# Side-chain swaps in a minibinder for a putative 3-methyladenine DNA glycosylase

The target is a putative 3-methyladenine DNA glycosylase.

Target sequence: MKLLSENFFARDTVAVARDLLGKVVMVNGCSARVVETEAYKQDKASHAYKKTERSLLMYDTYGYVYVYLIYGMYWCLNFTTEKKGVGAVLIRAVEPLSGIEEMKKRRKEEIIATNLCSGPGKVCMALGIDKRLNGLKIGNEVKLFEDNYLVKEIRKSSRIGIKEAQHLPWRFFVEGNKFVSRG

Starting binder: DKMLDEIREILRTVGDSKEARERAAKVHFKYLTKEEDEYIDQDDFEDLVVEKLETFSTDEEIIKFLAR

A model of the two together, with the target as the first chain:
């Protein structure tokens, strides 16, 4: 497996969102394969539509972990993008690879593998991701790798759950993969 | 508190069941749309709320959790 550097993220957000599919994230002694992503730039559905304390990390960084609270109780994992710009990629779903017993302890022992990480809140809960990782550079606490996994076909759609900018096809997922949040 | 009143009514009328907890979770998310965190489909988080509600034995526990 080859470790990805921050330079992987120093590109257009949409390109990174597509290229992250099939990559492996390692965090908290667990590993999982990215199967569903969304790109957020400076569009109306993005936190970075306005520069705020929360969205500040999306400005002037790439290859940083961006973790935020949603619905008052759940976390969402993102990686910042663009060498000169504004962007981040949301990790919506992953395929569990290792540390599955730890993931079940954080979720619920009865949960089958396909339901462990099939949604952005599920990803963070299963992998033990919270605010402590926010603002860290990749490469230490959170690592990304590429291996020999082949992504045969990428599907795209509008981003899920947004009110604005619905015409942008910035949700990407591995076609036919059973670990995505929805097909 | 309109949200909690709706949830109490569901728990009273539908009973102590998985369906009652699913419906309570949907009411909970209906009222959360008044917050500014609307960028992700609430359906993606409902499973997590239902899973948590399944760990509670009483309506009081459910109400306390959803009231936060």
């Amino acid at each position: 497996m080859k470790l990805l550097s921050e330079n992987f993220f120093a590109r257009d957000t949409v390109a990174v969102a597509r290229d992250l599919l099939g990559k492996v994230v390692m965090v908290n002694g667990c590993s999982a394969r990215v199967v569903e992503t969304e790109a957020y730039k400076q569009d109306k559905a993005s936190h970075a539509y306005k520069k705020t304390e929360r969205s500040l990390l999306m400005y002037d960084t790439y290859g940083y972990v961006y973790v935020y609270l949603i619905y008052g109780m759940y976390w969402c994992l993102n990686f910042t993008t663009e060498k000169k710009g504004v962007g981040a990629v949301l990790i919506r779903a992953v395929e569990p690879l290792s540390g599955i017993e730890e993931m079940k302890k954080r979720r619920k022992e009865e949960i089958i593998a396909t339901n462990l990480c099939s949604g952005p809140g599920k990803v963070c809960m299963a992998l033990g991701i919270d605010k402590r990782l926010n603002g860290l550079k990749i490469g230490n606490e959170v690592k990304l790798f590429e291996d020999n996994y082949l992504v045969k076909e990428i599907r795209k759609s509008s981003r899920i759950g947004i009110k604005e900018a619905q015409h942008l096809p910035w949700r990407f997922f591995v076609e036919g993969n059973k670990f995505v949040s929805r097909g | 508190d309109k949200m909690l009143d709706e949830i109490r009514e569901i728990l009273r009328t539908v009973g102590d069941s998985k369906e009652a907890r699913e419906r309570a979770a949907k009411v909970h998310f209906k009222y959360l749309t008044k917050e500014e965190d609307e960028y992700i489909d609430q359906d993606d988080f409902e499973d997590l709320v239902v899973e948590k509600l399944e760990t509670f034995s009483t309506d009081e526990e459910i109400i306390k959790f959803l009231a936060r």

All structures and outcomes here reflect a model's predictions, and none comes from an experiment.

## Candidate 1: E36S and F45Y

In the starting binder, loop residue E36 has no stable partner, while F45 in helix 3 lies against target I70, Y71, Y74, P120 and G121. With E36S and F45Y, the modelled interaction gets stronger, and this candidate becomes the incumbent, the design on which further swaps are made.

The binder shifts: S36 meets target Y71, and Y45 settles against target M73 and Y74. Binder E38 gains a salt bridge to target R54 and a backbone hydrogen bond with target Y71, while binder I40 loses its own to that tyrosine. Either swap could drive the gain.

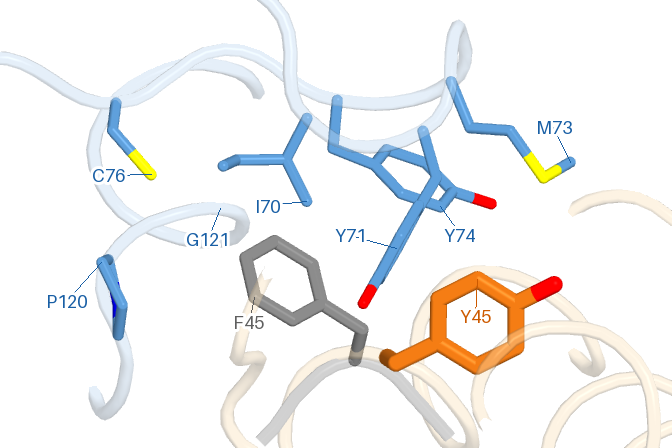
F45Y near target I70, Y71, M73 and Y74, with the old side chain gray, the new one orange and target residues blue. Throughout, dashed lines are the polar contacts of just the one model drawn; the text counts only contacts that most of the models share.

## Candidate 2: D44E and E54H

In helix 3, binder D44 touches target G119 and P120 and hydrogen-bonds to the target backbone at G121 and K122. Binder E54 pairs with target K108. The double swap is expected to be a weaker binder, so the incumbent stays.

E44 keeps the hydrogen bonds, but H54 finds no partner, and binder E38 leaves target Y71. The lost salt bridge or the longer acid at 44 could be responsible.

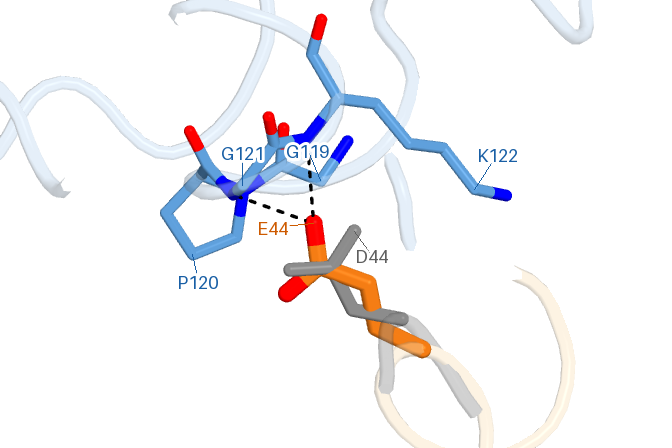
D44E beside target G119, P120, G121 and K122.

## Candidate 3: S36M and E38D

Binder S36 and E38 both touch target Y71 from the loop, and E38 also reaches target I70 and R54. By the model, this candidate is less likely to bind, and it is dropped.

M36 still meets target Y71. D38 keeps the salt bridge but loses target I70 and Y71, suggesting that aspartate is too short to do both jobs, though methionine's bulk may also matter.

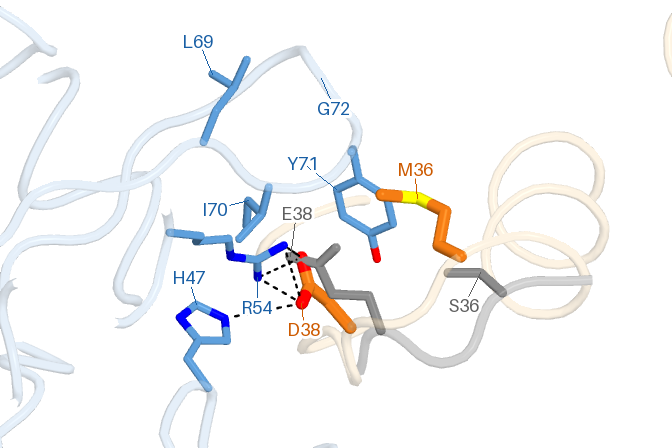
E38D and S36M near target H47, R54, I70 and Y71.

## Candidate 4: T33S and Y39K

Binder T33 in helix 2 touches target Y71, and loop residue Y39 rests along target G161, I162 and K163. Together the swaps strengthen the modelled interaction, and both are carried forward.

S33 forms a backbone hydrogen bond with target K163, while K39 turns to target Y40 and Y68. Lysine's long, flexible chain may suit those aromatic rings, but its effect cannot be separated from the serine's.

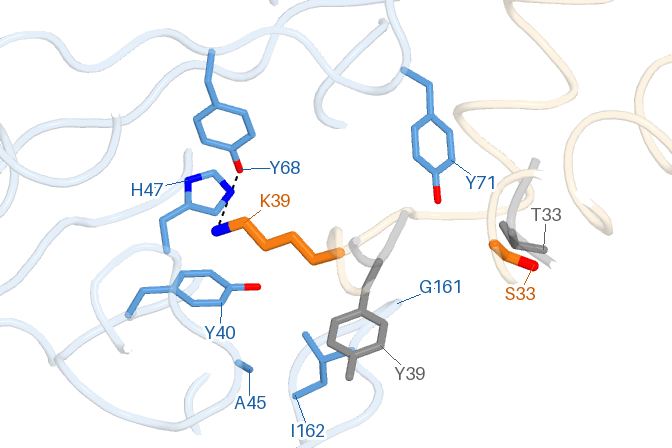
Y39K and T33S with target Y40, Y68, Y71, G161 and I162.

## Candidate 5: K39Y and Y45F

These swaps restore two starting residues. Binder K39 contacts target Y40 and Y68, and Y45 contacts target Y71, M73 and Y74. A much weaker binder is predicted, and the incumbent holds.

Y39 only grazes the target, and F45 trades target M73 for I70 and G121. Either change might account for the drop.

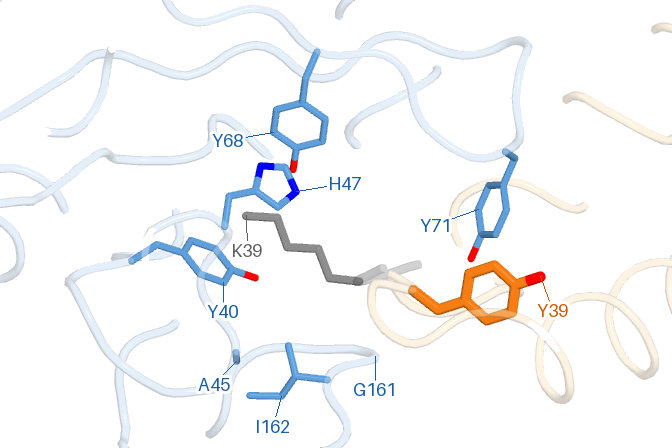
K39Y among target Y40, Y68, Y71, G161 and I162.

## Candidate 6: Y45F

This swap removes only the hydroxyl from binder Y45, which lies against target Y71, M73 and Y74. The modelled interaction gets far weaker, so tyrosine stays.

The ring again leaves target M73 for I70 and G121, and binder D41 loses its salt bridge to target R92, although D44 gains one there. The hydroxyl probably helps determine where the ring sits, and with it the placement of nearby residues.

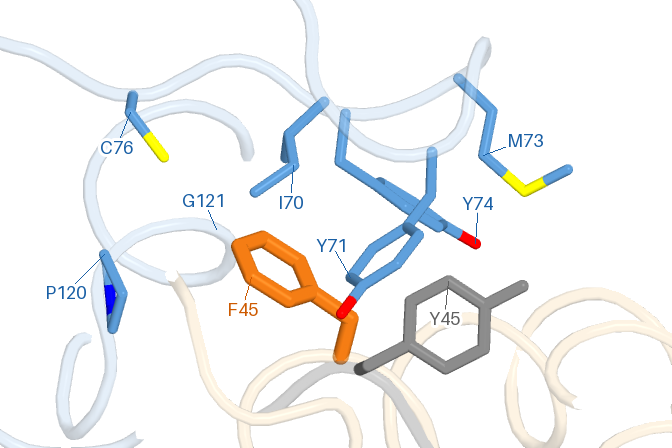
Y45F with target I70, Y71, M73, Y74 and G121.

## Candidate 7: I40A

Binder I40, in the loop, touches target I70 and Y71 and shares a backbone-to-backbone hydrogen bond with target G161. The model rates the alanine version more likely to bind, making it the incumbent.

A40 gives up target I70 but keeps the other contacts, and binder D41 gains a backbone hydrogen bond with target Y74. A smaller side chain may let the loop seat better.

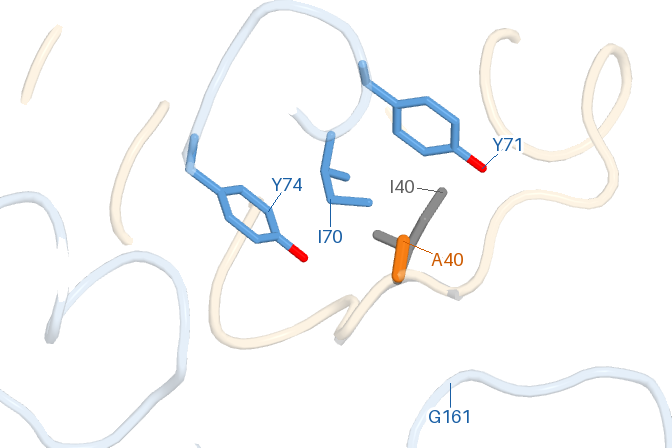
I40A beside target I70, Y71, Y74 and G161.

## Candidate 8: Y45M

The ring of binder Y45 still contacts target Y71, M73 and Y74. With methionine there, the design is expected to be a far weaker binder and is set aside.

M45 retains target Y71 and Y74 but, like phenylalanine, misses M73. Hydrophobicity alone seems unable to replace a flat ring with a polar tip.

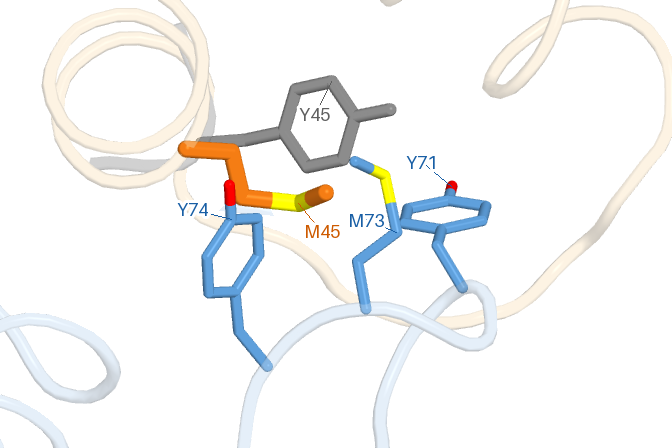
Y45M against target Y71, M73 and Y74.

## Candidate 9: K30R

Binder K30, in helix 2, makes no lasting contact with the target. Swapping it for arginine leaves the modelled interaction about the same, and the incumbent is retained.

R30 finds no partner either, which fits a charge-preserving change outside the interface.

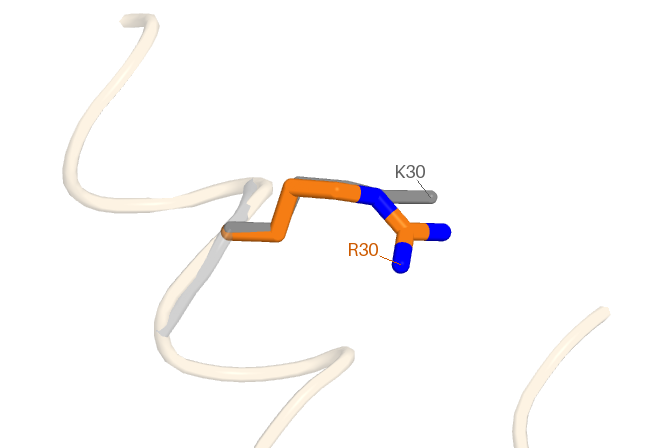
K30R, with no target residue near enough to draw.

## Candidate 10: D1S and S17P

Neither D1 at the binder's N-terminus nor S17 in helix 2 engages the target consistently. By the model, the candidate is about as likely to bind as the incumbent, and neither swap is kept.

S1 and P17 also stay out of the interface, probably explaining the lack of effect.

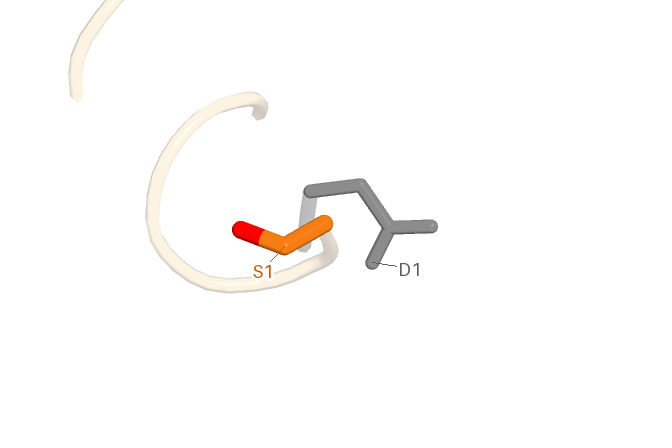
D1S, with no target residue close enough to show.

## Candidate 11: Q42E and E54A

In helix 3, binder Q42 has no stable partner, while E54 forms a salt bridge with target K108. The modelled interaction weakens sharply with these swaps, which are discarded.

Neither new residue holds on to the target. Binder K39 also changes partners, and A40 loses target Y71. Removing the salt bridge may hurt, as it may in candidate 2, but so could adding another negative charge beside binder D41, D43 and D44.

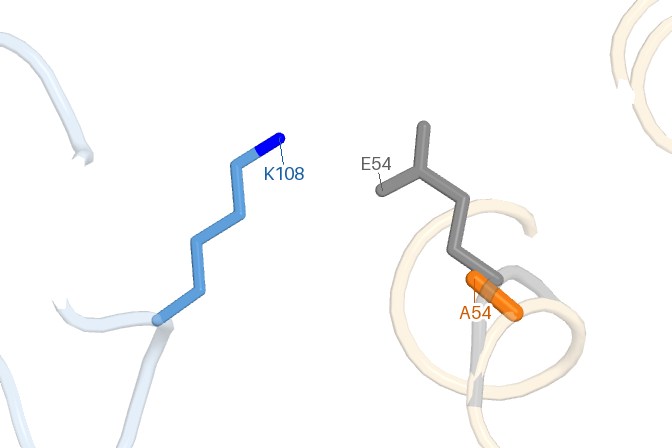
E54A and target K108.

## Candidate 12: D41L

Binder D41, in the loop, pairs with target R92, touches target P120 and I160, and has a backbone hydrogen bond with target Y74. Leucine makes binding far less likely, by the model, so aspartate remains.

L41 touches target I70 and P120 but makes neither polar interaction. Greasy contact appears to be a poor substitute for an acid beside the arginine.

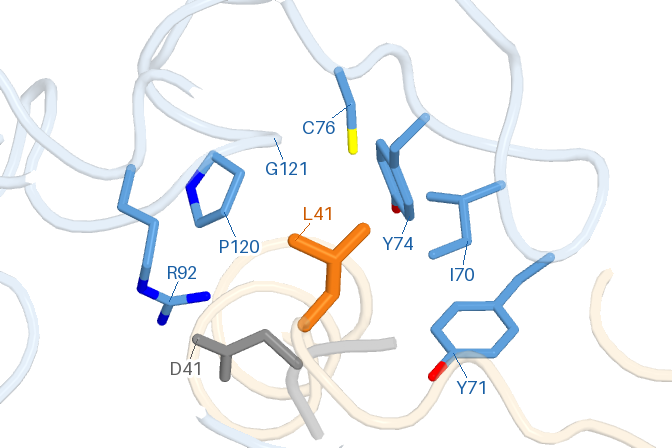
D41L near target I70, Y74, R92 and P120.

## Candidate 13: A40M

Binder A40 touches target Y71 and bonds through its backbone to target G161. The methionine variant is expected to bind much more weakly, and the incumbent stands.

M40 reaches target I70 at the expense of both contacts, and binder D41 loses its hydrogen bond with target Y74. With isoleucine also trailing alanine, bulk here seems to displace the loop.

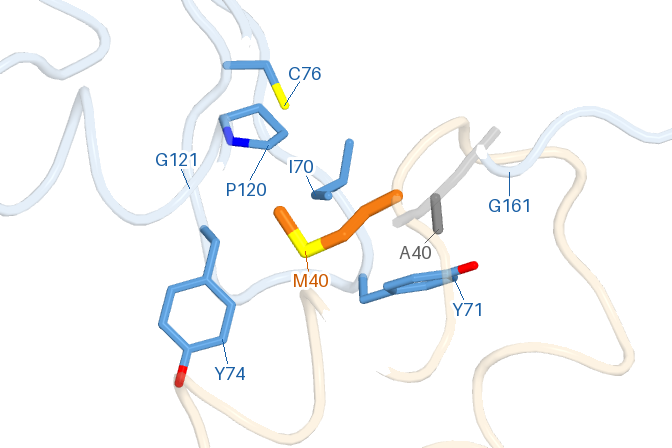
A40M with target I70, Y71, Y74 and G161.

## Candidate 14: L32I and D44E

Binder L32 in helix 2 leans on target Y71, and D44 sits against the target stretch from G119 to K122. The pair gives a far weaker modelled interaction and is not adopted.

Both new residues keep those partners, so their own contacts do not explain the drop. Elsewhere, binder K39 loses target H47 and Y68, and D41 loses its bond with target Y74. D44E also appears in candidate 2, making it suspect, but neither candidate isolates it.

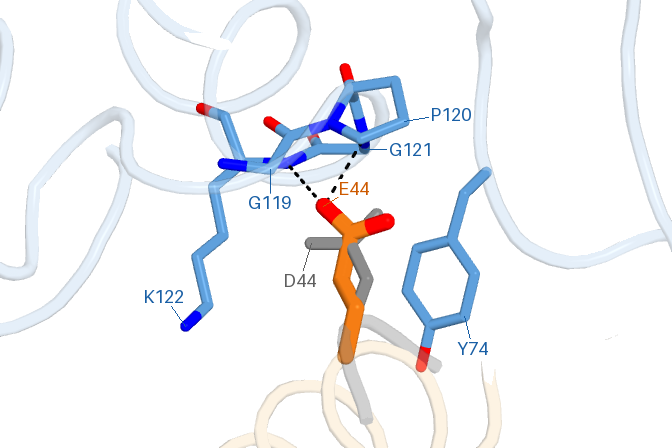
D44E near target Y74, G119, P120, G121 and K122.

## Candidate 15: E38Y

Binder E38 hydrogen-bonds to target H47, pairs with target R54 and touches target I70 and Y71. In the model, tyrosine makes the design much less likely to bind, so glutamate is kept.

Y38 touches target H47 and R54, but a hydrogen bond replaces the salt bridge, and the contacts with target I70 and Y71 vanish. Taken with the aspartate variant, this suggests that both charge and reach matter.

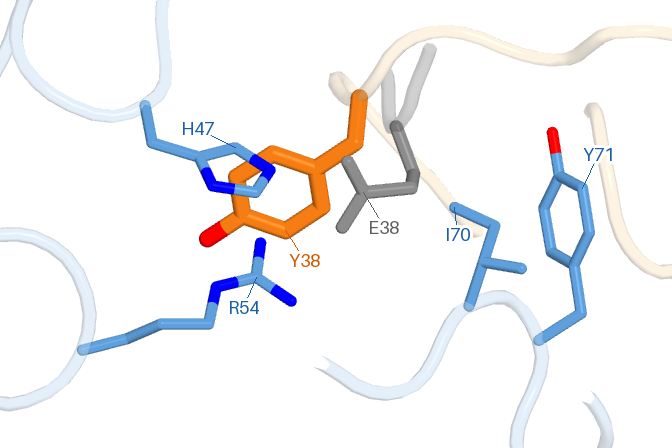
E38Y among target H47, R54, I70 and Y71.

## The final design

Candidate 7 is the best overall. It carries T33S, E36S, Y39K, I40A and F45Y, has a confidently predicted interface, and is expected to be a far stronger binder than the start.

Final binder: DKMLDEIREILRTVGDSKEARERAAKVHFKYLSKESDEKADQDDYEDLVVEKLETFSTDEEIIKFLAR

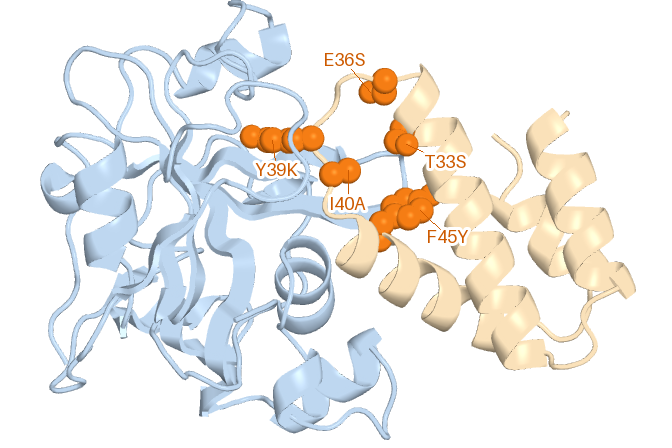
The final complex, with the target pale blue, the binder pale orange and side chains that differ from the start as orange spheres.

## What this target wants

The predictions favor an interface carried by the binder's loop at 36–41 and helix 3, with helix 2 helping to surround target Y71. Single swaps give the clearest preferences: glutamate at 38 for target H47 and R54, a small alanine at 40, aspartate at 41 for target R92, and tyrosine at 45 against target Y71, M73 and Y74.

Support for binder S33, S36, K39, D44 and E54 comes from paired swaps and is less certain. Untested but present in the final model, binder L48 nestles against target Y74 and M125, while the acids D43, D47 and E51 pair with target R182, K122 and R107, respectively.

The predictions argue against bulk at 40, phenylalanine or methionine at 45, and large uncharged replacements for the acids at 38 and 41.